Client: A histidine on one helix of my target, a bacterial tRNA-specific adenosine deaminase, sits amid the residues my nanobody is modelled to touch.

The target is: MNNHKKPLAATNNVEAAGENDKRWMRLALNQAHKAAAAGETPIGAVVVHAGRVIGRGYNRRETRHDATEHAEIMAIRQASRYLKSWRLTDCELFVTLEPCLMCAGALINARIRRVVYAAADPKGGACGSVVSAQSLPLFHEIICEPGPFATESAELLRAFFKALRTRDRERGSSGQRRKQSLTGQKPISAVTKFLTIDQQEKTHGNN

The starting nanobody is: QVQLVESGGGLVQPGRSLRLSCAASGYTGGILVMAWYRQAPGKQRELVASIIIVGLTLYADSVKGRFTISRDNGKNTVYLQMNSLKPEDTAVYYCNVPLNDYWGQGTQVTVSS

Co-folded model of the target and the binder:
């Protein structure tokens, strides 16, 4: 039974807005954990409607060979299937990293009311860091604001990229380059792409 | 060379407990995520539980409330406490470090009357 018009008195868990934001961001962090376990950048998102999580997503660019498979995109697609609508009216998105320009645009298109992000992204964030997509005079006004667990999210991301760099150094210093074919035996993009991203000042000679 | 060594498997009756351990050796860096997978005969390998360096844990729905993953402080060792075992839990259990694609040889768990 899908209840988009749930009576306010029917659910007590939406009465503590600040505690609910922490609850939803913890669920987004769990999605980030799934990404990390899959060898993906640990970014996770959830979509909330009427006190319920109706969409979940984590980064899958490497696994899906698709640059658009960001956590936010996965989460809003799932939410749209749940509501049977492209309009995610009165939905809120919680994400562990500030959305990039692509995702901010997608959230505006989907009519998301509010985006809450944990860690800021100074290199690519479109909710205040590099640009403020919410300030553009577009057809839909979206609220973008920082939320809980910024430190924890940033630490997770730093630990992930450090682990990637360490693995690359171990492979190089051990003299064991993986010269084995990357076709058919292991997902090429999940691991190799992370090493390349982590070493952007270095030329990407280990593709 | 990094090696992952699982131990603690065995044959047990339904409702009993086992504790698996996985020790990582030959490692020169920190481990971000350690995970347990299992593979039953004729089935695909599936995630059972994982633990990440910042303390977060994830579980497959089929084991929530029965299994607990933990890690030893200051060591590259993880444990899987498996309580209330069912015949459906019968599988080879593998320790895994996903980012580095390291796998152990596996330990057999058999739950049978």
């Amino acid at each position: 039974m899908n209840n988009h018009k749930k009576p306010l008195a029917a659910t007590n868990n939406v009465e503590a807005a600040g505690e609910n934001d922490k609850r939803w961001m913890r669920l987004a962090l769990n999605q980030a954990h799934k990404a990390a376990a899959a060898g993906e950048t640990p970014i996770g998102a959830v979509v909330v409607h009427a006190g319920r999580v109706i969409g979940r997503g984590y980064n899958r660019r490497e696994t899906r060979h698709d640059a658009t498979e960001h956590a936010e995109i996965m989460a809003i697609r799932q939410a749209s299937r749940y509501l049977k609508s492209w309009r995610l009216t009165d939905c809120e998105l919680f994400v562990t990293l500030e959305p990039c320009l692509m995702c901010a645009g997608a959230l505006i298109n989907a009519r998301i009311r509010r985006v809450v992000y944990a860690a800021a992204d100074p290199k690519g964030g479109a909710c205040g860091s590099v640009v403020s997509a919410q300030s553009l005079p577009l057809f839909h006004e979206i609220i973008c604001e920082p939320g809980p667990f910024a430190t924890e999210s940033a630490e997770l991301l730093r630990a992930f990229f450090k682990a990637l760099r360490t693995r690359d150094r171990e492979r190089g210093s051990s003299g064991q380059r993986r010269k084995q074919s990357l076709t058919g035996q292991k997902p090429i993009s999940a691991v190799t792409k992370f090493l390349t991203i982590d070493q952007q000042e270095k030329t990407h000679g280990n593709n | 060379q990094v090696q992952l060594v699982e131990s603690g498997g065995g044959l047990v009756q339904p409702g009993r407990s086992l504790r698996l351990s996985c020790a990582a050796s030959g490692y020169t860096g920190g481990i971000l995520v350690m995970a347990w997978y299992r593979q039953a005969p004729g089935k695909q390998r599936e995630l059972v539980a994982s633990i990440i360096i910042v303390g977060l844990t994830l579980y497959a729905d089929s084991v929530k409330g029965r299994f607990t993953i933990s890690r030893d402080n200051g060591k590259n060792t993880v444990y899987l406490q498996m309580n209330s075992l069912k015949p459906e839990d019968t599988a080879v259990y593998y320790c895994n470090v996903p980012l580095n694609d390291y796998w152990g040889q596996g330990t057999q768990v058999t739950v049978s009357s």

What surrounds that histidine?

Consultant: That is target His33, numbering each chain sequentially rather than by an antibody scheme. The binder's CDR2 loop surrounds it: Ser50 and the Leu56 backbone form hydrogen bonds to it, while Ile52 and Leu58 lie against it. CDR1 and CDR3 reach another target helix around Phe160. All structures and binding effects here are predictions, so experiments might disagree.

Client: Taking that as the working design, what does the first step, Y102L, do?

Consultant: Predicted binding is about level, so Tyr102 stays. This CDR3 residue only grazes target Glu170, and leucine finds no lasting partner. There seems to be little contact to lose.

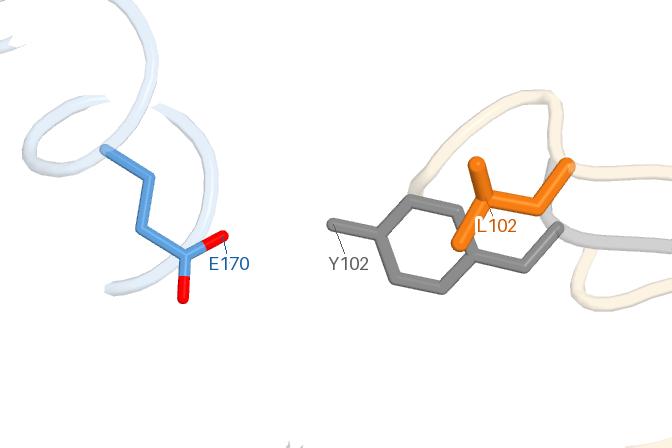
Y102L is shown near target Glu170, with the old side chain gray, the new one orange and target residues blue. Each close-up shows one of several predicted models, with close polar atoms joined by dashes; the text counts only contacts that most of the models share.

Client: What about L99Y, also in CDR3?

Consultant: That is a predicted loss. Leu99 nestles against target Phe160, Ala163 and Leu164, whereas the tyrosine variant cannot be placed reliably. A larger ring with a polar tip may suit this greasy patch poorly.

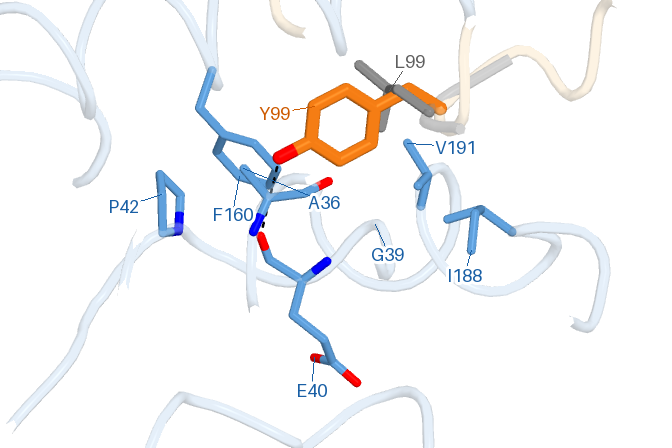
L99Y is shown with target residues including Ala36, Pro42 and Phe160.

Client: And S50Q in CDR2?

Consultant: It brings a predicted loss. Ser50 hydrogen-bonds to target His33, and with glutamine the binding arrangement becomes uncertain. Glutamine can form such bonds too, but is perhaps too long here.

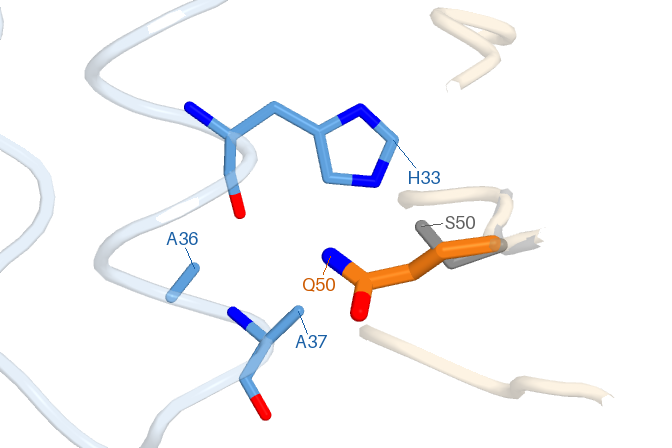
S50Q is overlaid on the earlier pose beside target His33, Ala36 and Ala37.

Client: How does L58E fare?

Consultant: The result is a predicted loss. In CDR2, Leu58 lies across target Asn30, His33 and Lys34. Glutamate might seem a partner for that lysine, but no dependable complex emerges. Burying a charge may cost more than any pairing returns.

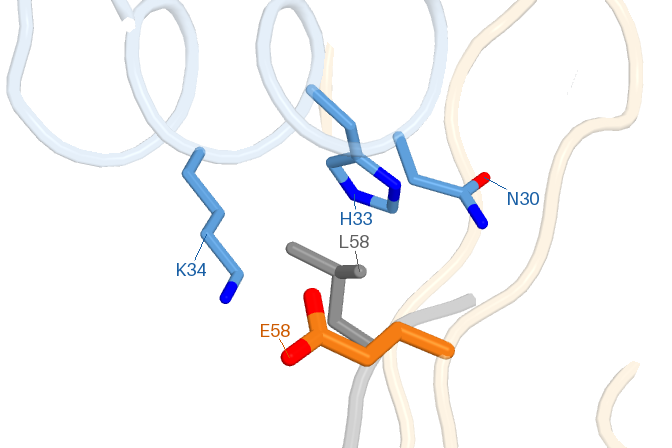
L58E is shown with target Asn30, His33 and Lys34.

Client: What happens with the nearby swap L56V?

Consultant: Predicted binding is essentially unchanged, and leucine stays. Leu56 rests on target Leu29 and bonds through its backbone to His33, while the shorter valine merely brushes target Asn30 and His33. Binder Leu99 picks up target Arg167, which may compensate.

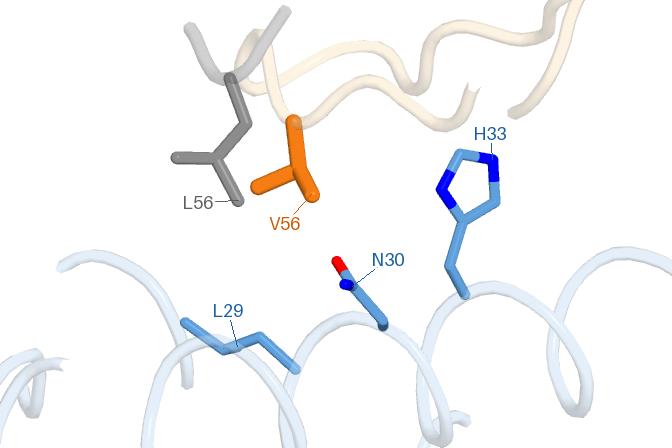
L56V is shown with target Leu29, Asn30 and His33.

Client: Suppose one step combines V33Y and S50Y?

Consultant: Together they give a predicted loss. Binder Val33, in CDR1, touches target Ala36 and Ala37, and Ser50 bonds to target His33. With two tyrosines, the nanobody has no trustworthy placement. Crowding is plausible, though neither swap can be blamed alone.

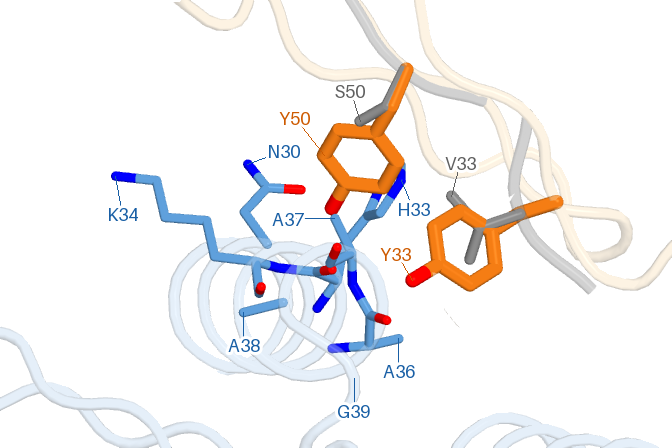
V33Y and S50Y are overlaid on the earlier pose near target His33, Ala36 and Ala37.

Client: And G30P with L56I?

Consultant: This pair is a predicted gain, and both enter the working design. In CDR1, Gly30 has no stable contact, but proline meets target Lys162 and Ala163 and may stiffen the loop. Ile56 keeps target Leu29 without the backbone bond to His33. As the binder shifts, its Leu32 gains target Ala36, its Val54 gains Leu156, its Val33 leaves Ala37, and its Leu99 trades Leu164 for Arg167. The credit cannot be divided between the swaps.

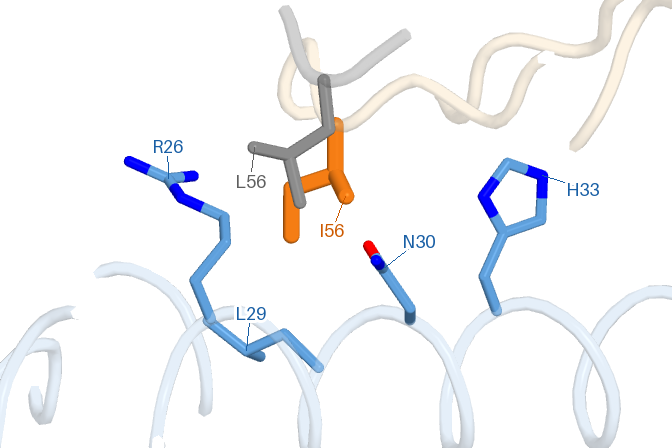
L56I is shown with target Arg26, Leu29, Asn30 and His33.

Client: What do L32F and V33R do in CDR1?

Consultant: They produce a predicted loss. Leu32 fits among target Ala36, Ala159 and Phe160, and binder Val33 now touches target His33. The variant's position is too uncertain to read contacts from. Added bulk, buried charge or both could be responsible.

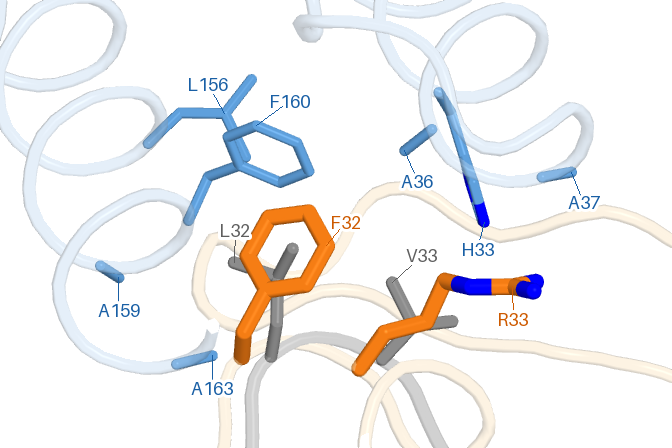
L32F and V33R are shown with target residues including His33, Ala36 and Phe160.

Client: How about Y102H?

Consultant: It makes no real predicted difference, so tyrosine remains. Histidine gives up the faint touch on target Glu170. Elsewhere, binder Leu99 regains target Leu164 and binder Val54 loses target Glu155. Both swaps at 102 suggest a tolerant position.

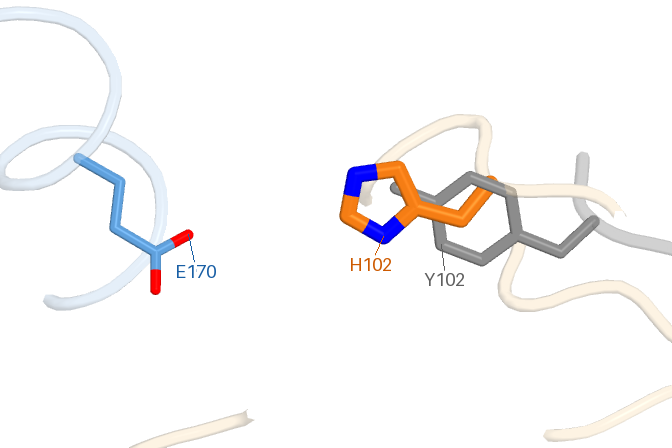
Y102H is shown beside target Glu170.

Client: What does I56F do?

Consultant: It delivers a large predicted gain and joins the working design. Isoleucine contacts only target Leu29, whereas phenylalanine, with the binder repositioned, also reaches target Arg26, Phe149 and Glu152. Its flat ring probably fills a hollow lined by hydrophobic groups and the carbon stems of charged side chains, which the smaller residues cannot span.

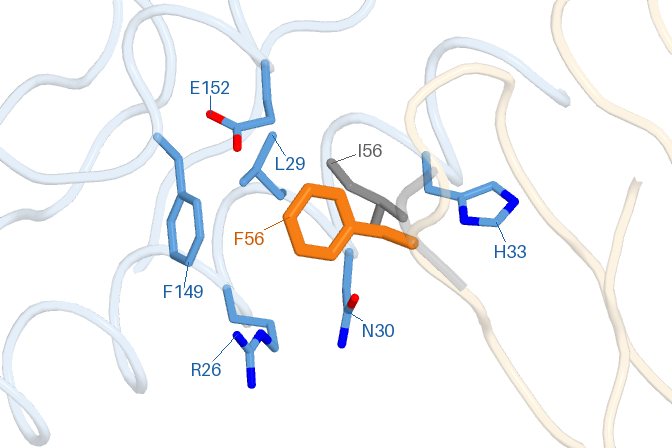
I56F is shown with target residues including Arg26, Leu29, Phe149 and Glu152.

Client: And F56W at the same position?

Consultant: A large predicted loss follows. Of phenylalanine's partners, tryptophan keeps only target Leu29. The binder moves and its Val54 leaves target Leu156, although its Leu99 backbone gains a hydrogen bond to target Arg167. The double ring seems too big or differently shaped for the hollow.

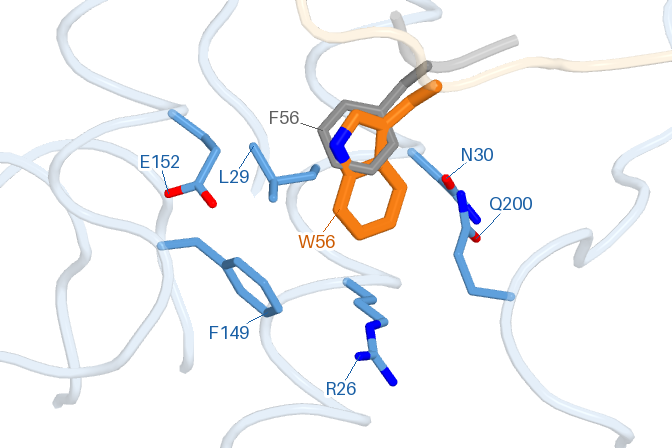
F56W is shown with target residues including Arg26, Leu29 and Phe149.

Client: What comes of I52V with L99T?

Consultant: The predicted loss is large. Val52 retains isoleucine's partners, target His33 and Leu156, but Thr99 abandons target Ala163, Leu164 and Arg167 for Ala37. Despite some new contacts in the shifted complex, binder Pro30, Ile53 and Phe56 lose target Lys162, Ala159 and Arg26, respectively. Small, polar threonine may cover leucine's patch poorly, but valine could contribute too.

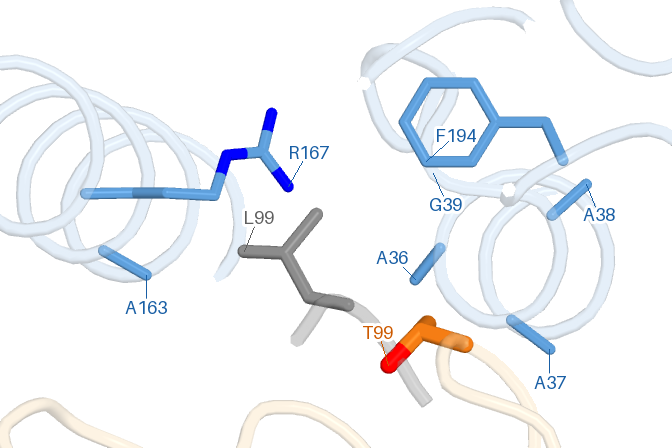
L99T is shown with target residues including Ala37, Ala163 and Arg167.

Client: What about I53F in CDR2?

Consultant: That swap causes a large predicted loss. Either side chain touches target Ala159, so the ring adds no partner. Meanwhile the binder shifts, and its Val54 comes off target Glu155 and Leu156. The extra bulk may lever that neighbour away.

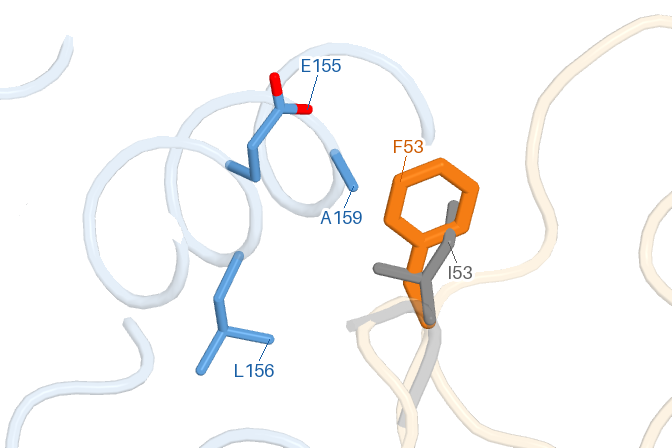
I53F is shown with target Glu155, Leu156 and Ala159.

Client: And a step with V54T and N100H?

Consultant: It comes out as a large predicted loss. Val54 lies against target Glu152, Glu155 and Leu156, while threonine, similar in shape but polar, just skims Leu156. In CDR3, His100 settles on target Arg167, which asparagine only brushes. The binder also moves, parting its Leu32, Ile53 and Phe56 from target Ala36, Ala159 and Phe149, respectively. Weaker hydrophobic packing is a likely cause, though neither swap is tested alone.

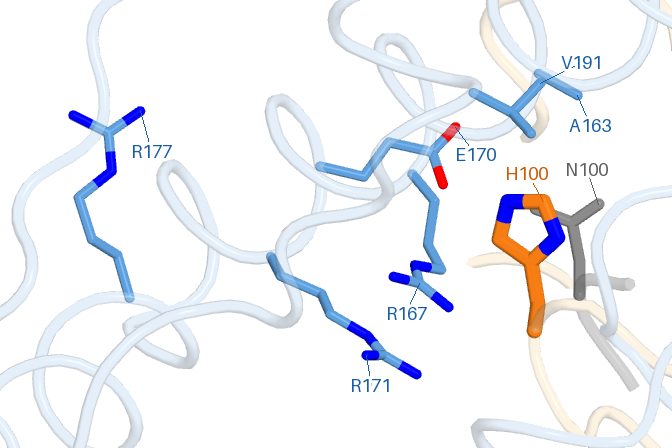
N100H is shown with target residues including Arg167, Glu170 and Arg171.

Client: How does I52L fare?

Consultant: It yields a predicted gain, so the working design takes Leu52. Both isomers touch target His33 and Leu156, and the contacts do not explain the difference. Leucine's branching may simply fit more comfortably.

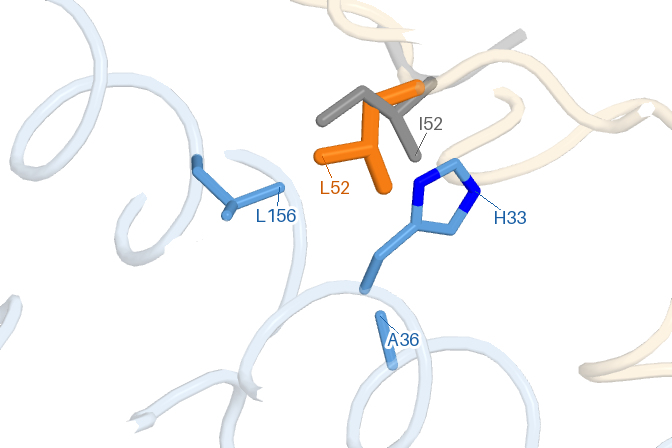
I52L is shown with target His33, Ala36 and Leu156.

Client: What about P30M with L32Y?

Consultant: Those swaps amount to a large predicted loss. Methionine lacks proline's contacts with target Lys162 and Ala163. Tyr32 hydrogen-bonds to the target's Ala36 backbone and reaches Ala163, but drops Leu156. The shifted binder adds contacts elsewhere, yet its Val54 loses target Leu156 and its Leu58 loses target Phe194. The new bond apparently cannot offset the pair's disruption.

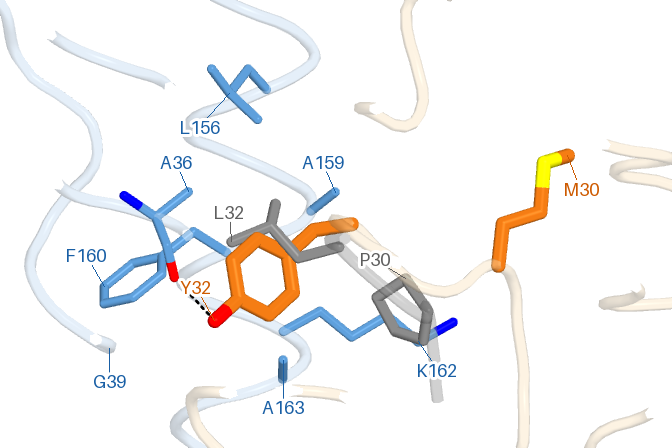
P30M and L32Y are shown with target residues including Ala36, Leu156, Lys162 and Ala163.

Client: Which design is best overall?

Consultant: The one carrying G30P, I52L and L56F, the last by way of isoleucine. It shows a large predicted gain over the start, with a confidently modelled interface.

Its sequence is: QVQLVESGGGLVQPGRSLRLSCAASGYTGPILVMAWYRQAPGKQRELVASILIVGFTLYADSVKGRFTISRDNGKNTVYLQMNSLKPEDTAVYYCNVPLNDYWGQGTQVTVSS

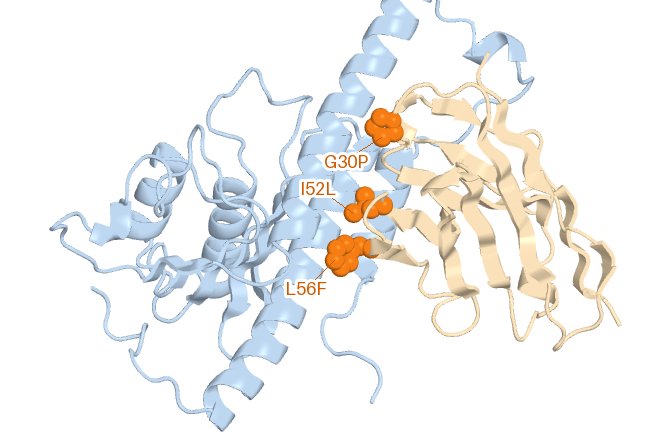
The final complex is shown with the target pale blue, the binder pale orange and side chains that differ from the start as orange spheres.

Client: So what does this target want from a binder?

Consultant: The predictions favor closely fitted hydrophobic side chains, especially in CDR2. The clearest single preference is phenylalanine at binder position 56, against target Arg26, Leu29, Phe149 and Glu152. Around target His33, they favor a small hydrogen-bonding serine at 50 and leucines at 52 and 58. Binder Ile53 and Val54 cover target Glu155, Leu156 and Ala159, and binder Pro30, Leu32 and Leu99 continue along that helix, though the evidence for 30, 32 and 54 comes from paired swaps.

The framework also contributes, with binder Leu47 on target Phe194 and Ile197 and a salt bridge from binder Lys64 to target Glu201, but no step tests these. Binder position 102 appears forgiving, even though its tyrosine ends up hydrogen-bonded to target Glu170.

The predictions disfavor tryptophan at 56, phenylalanine at 53, tyrosine at 99, longer side chains at 50 and glutamate at 58. They reward extra bulk where it reaches new target surface while leaving the neighbouring contacts intact.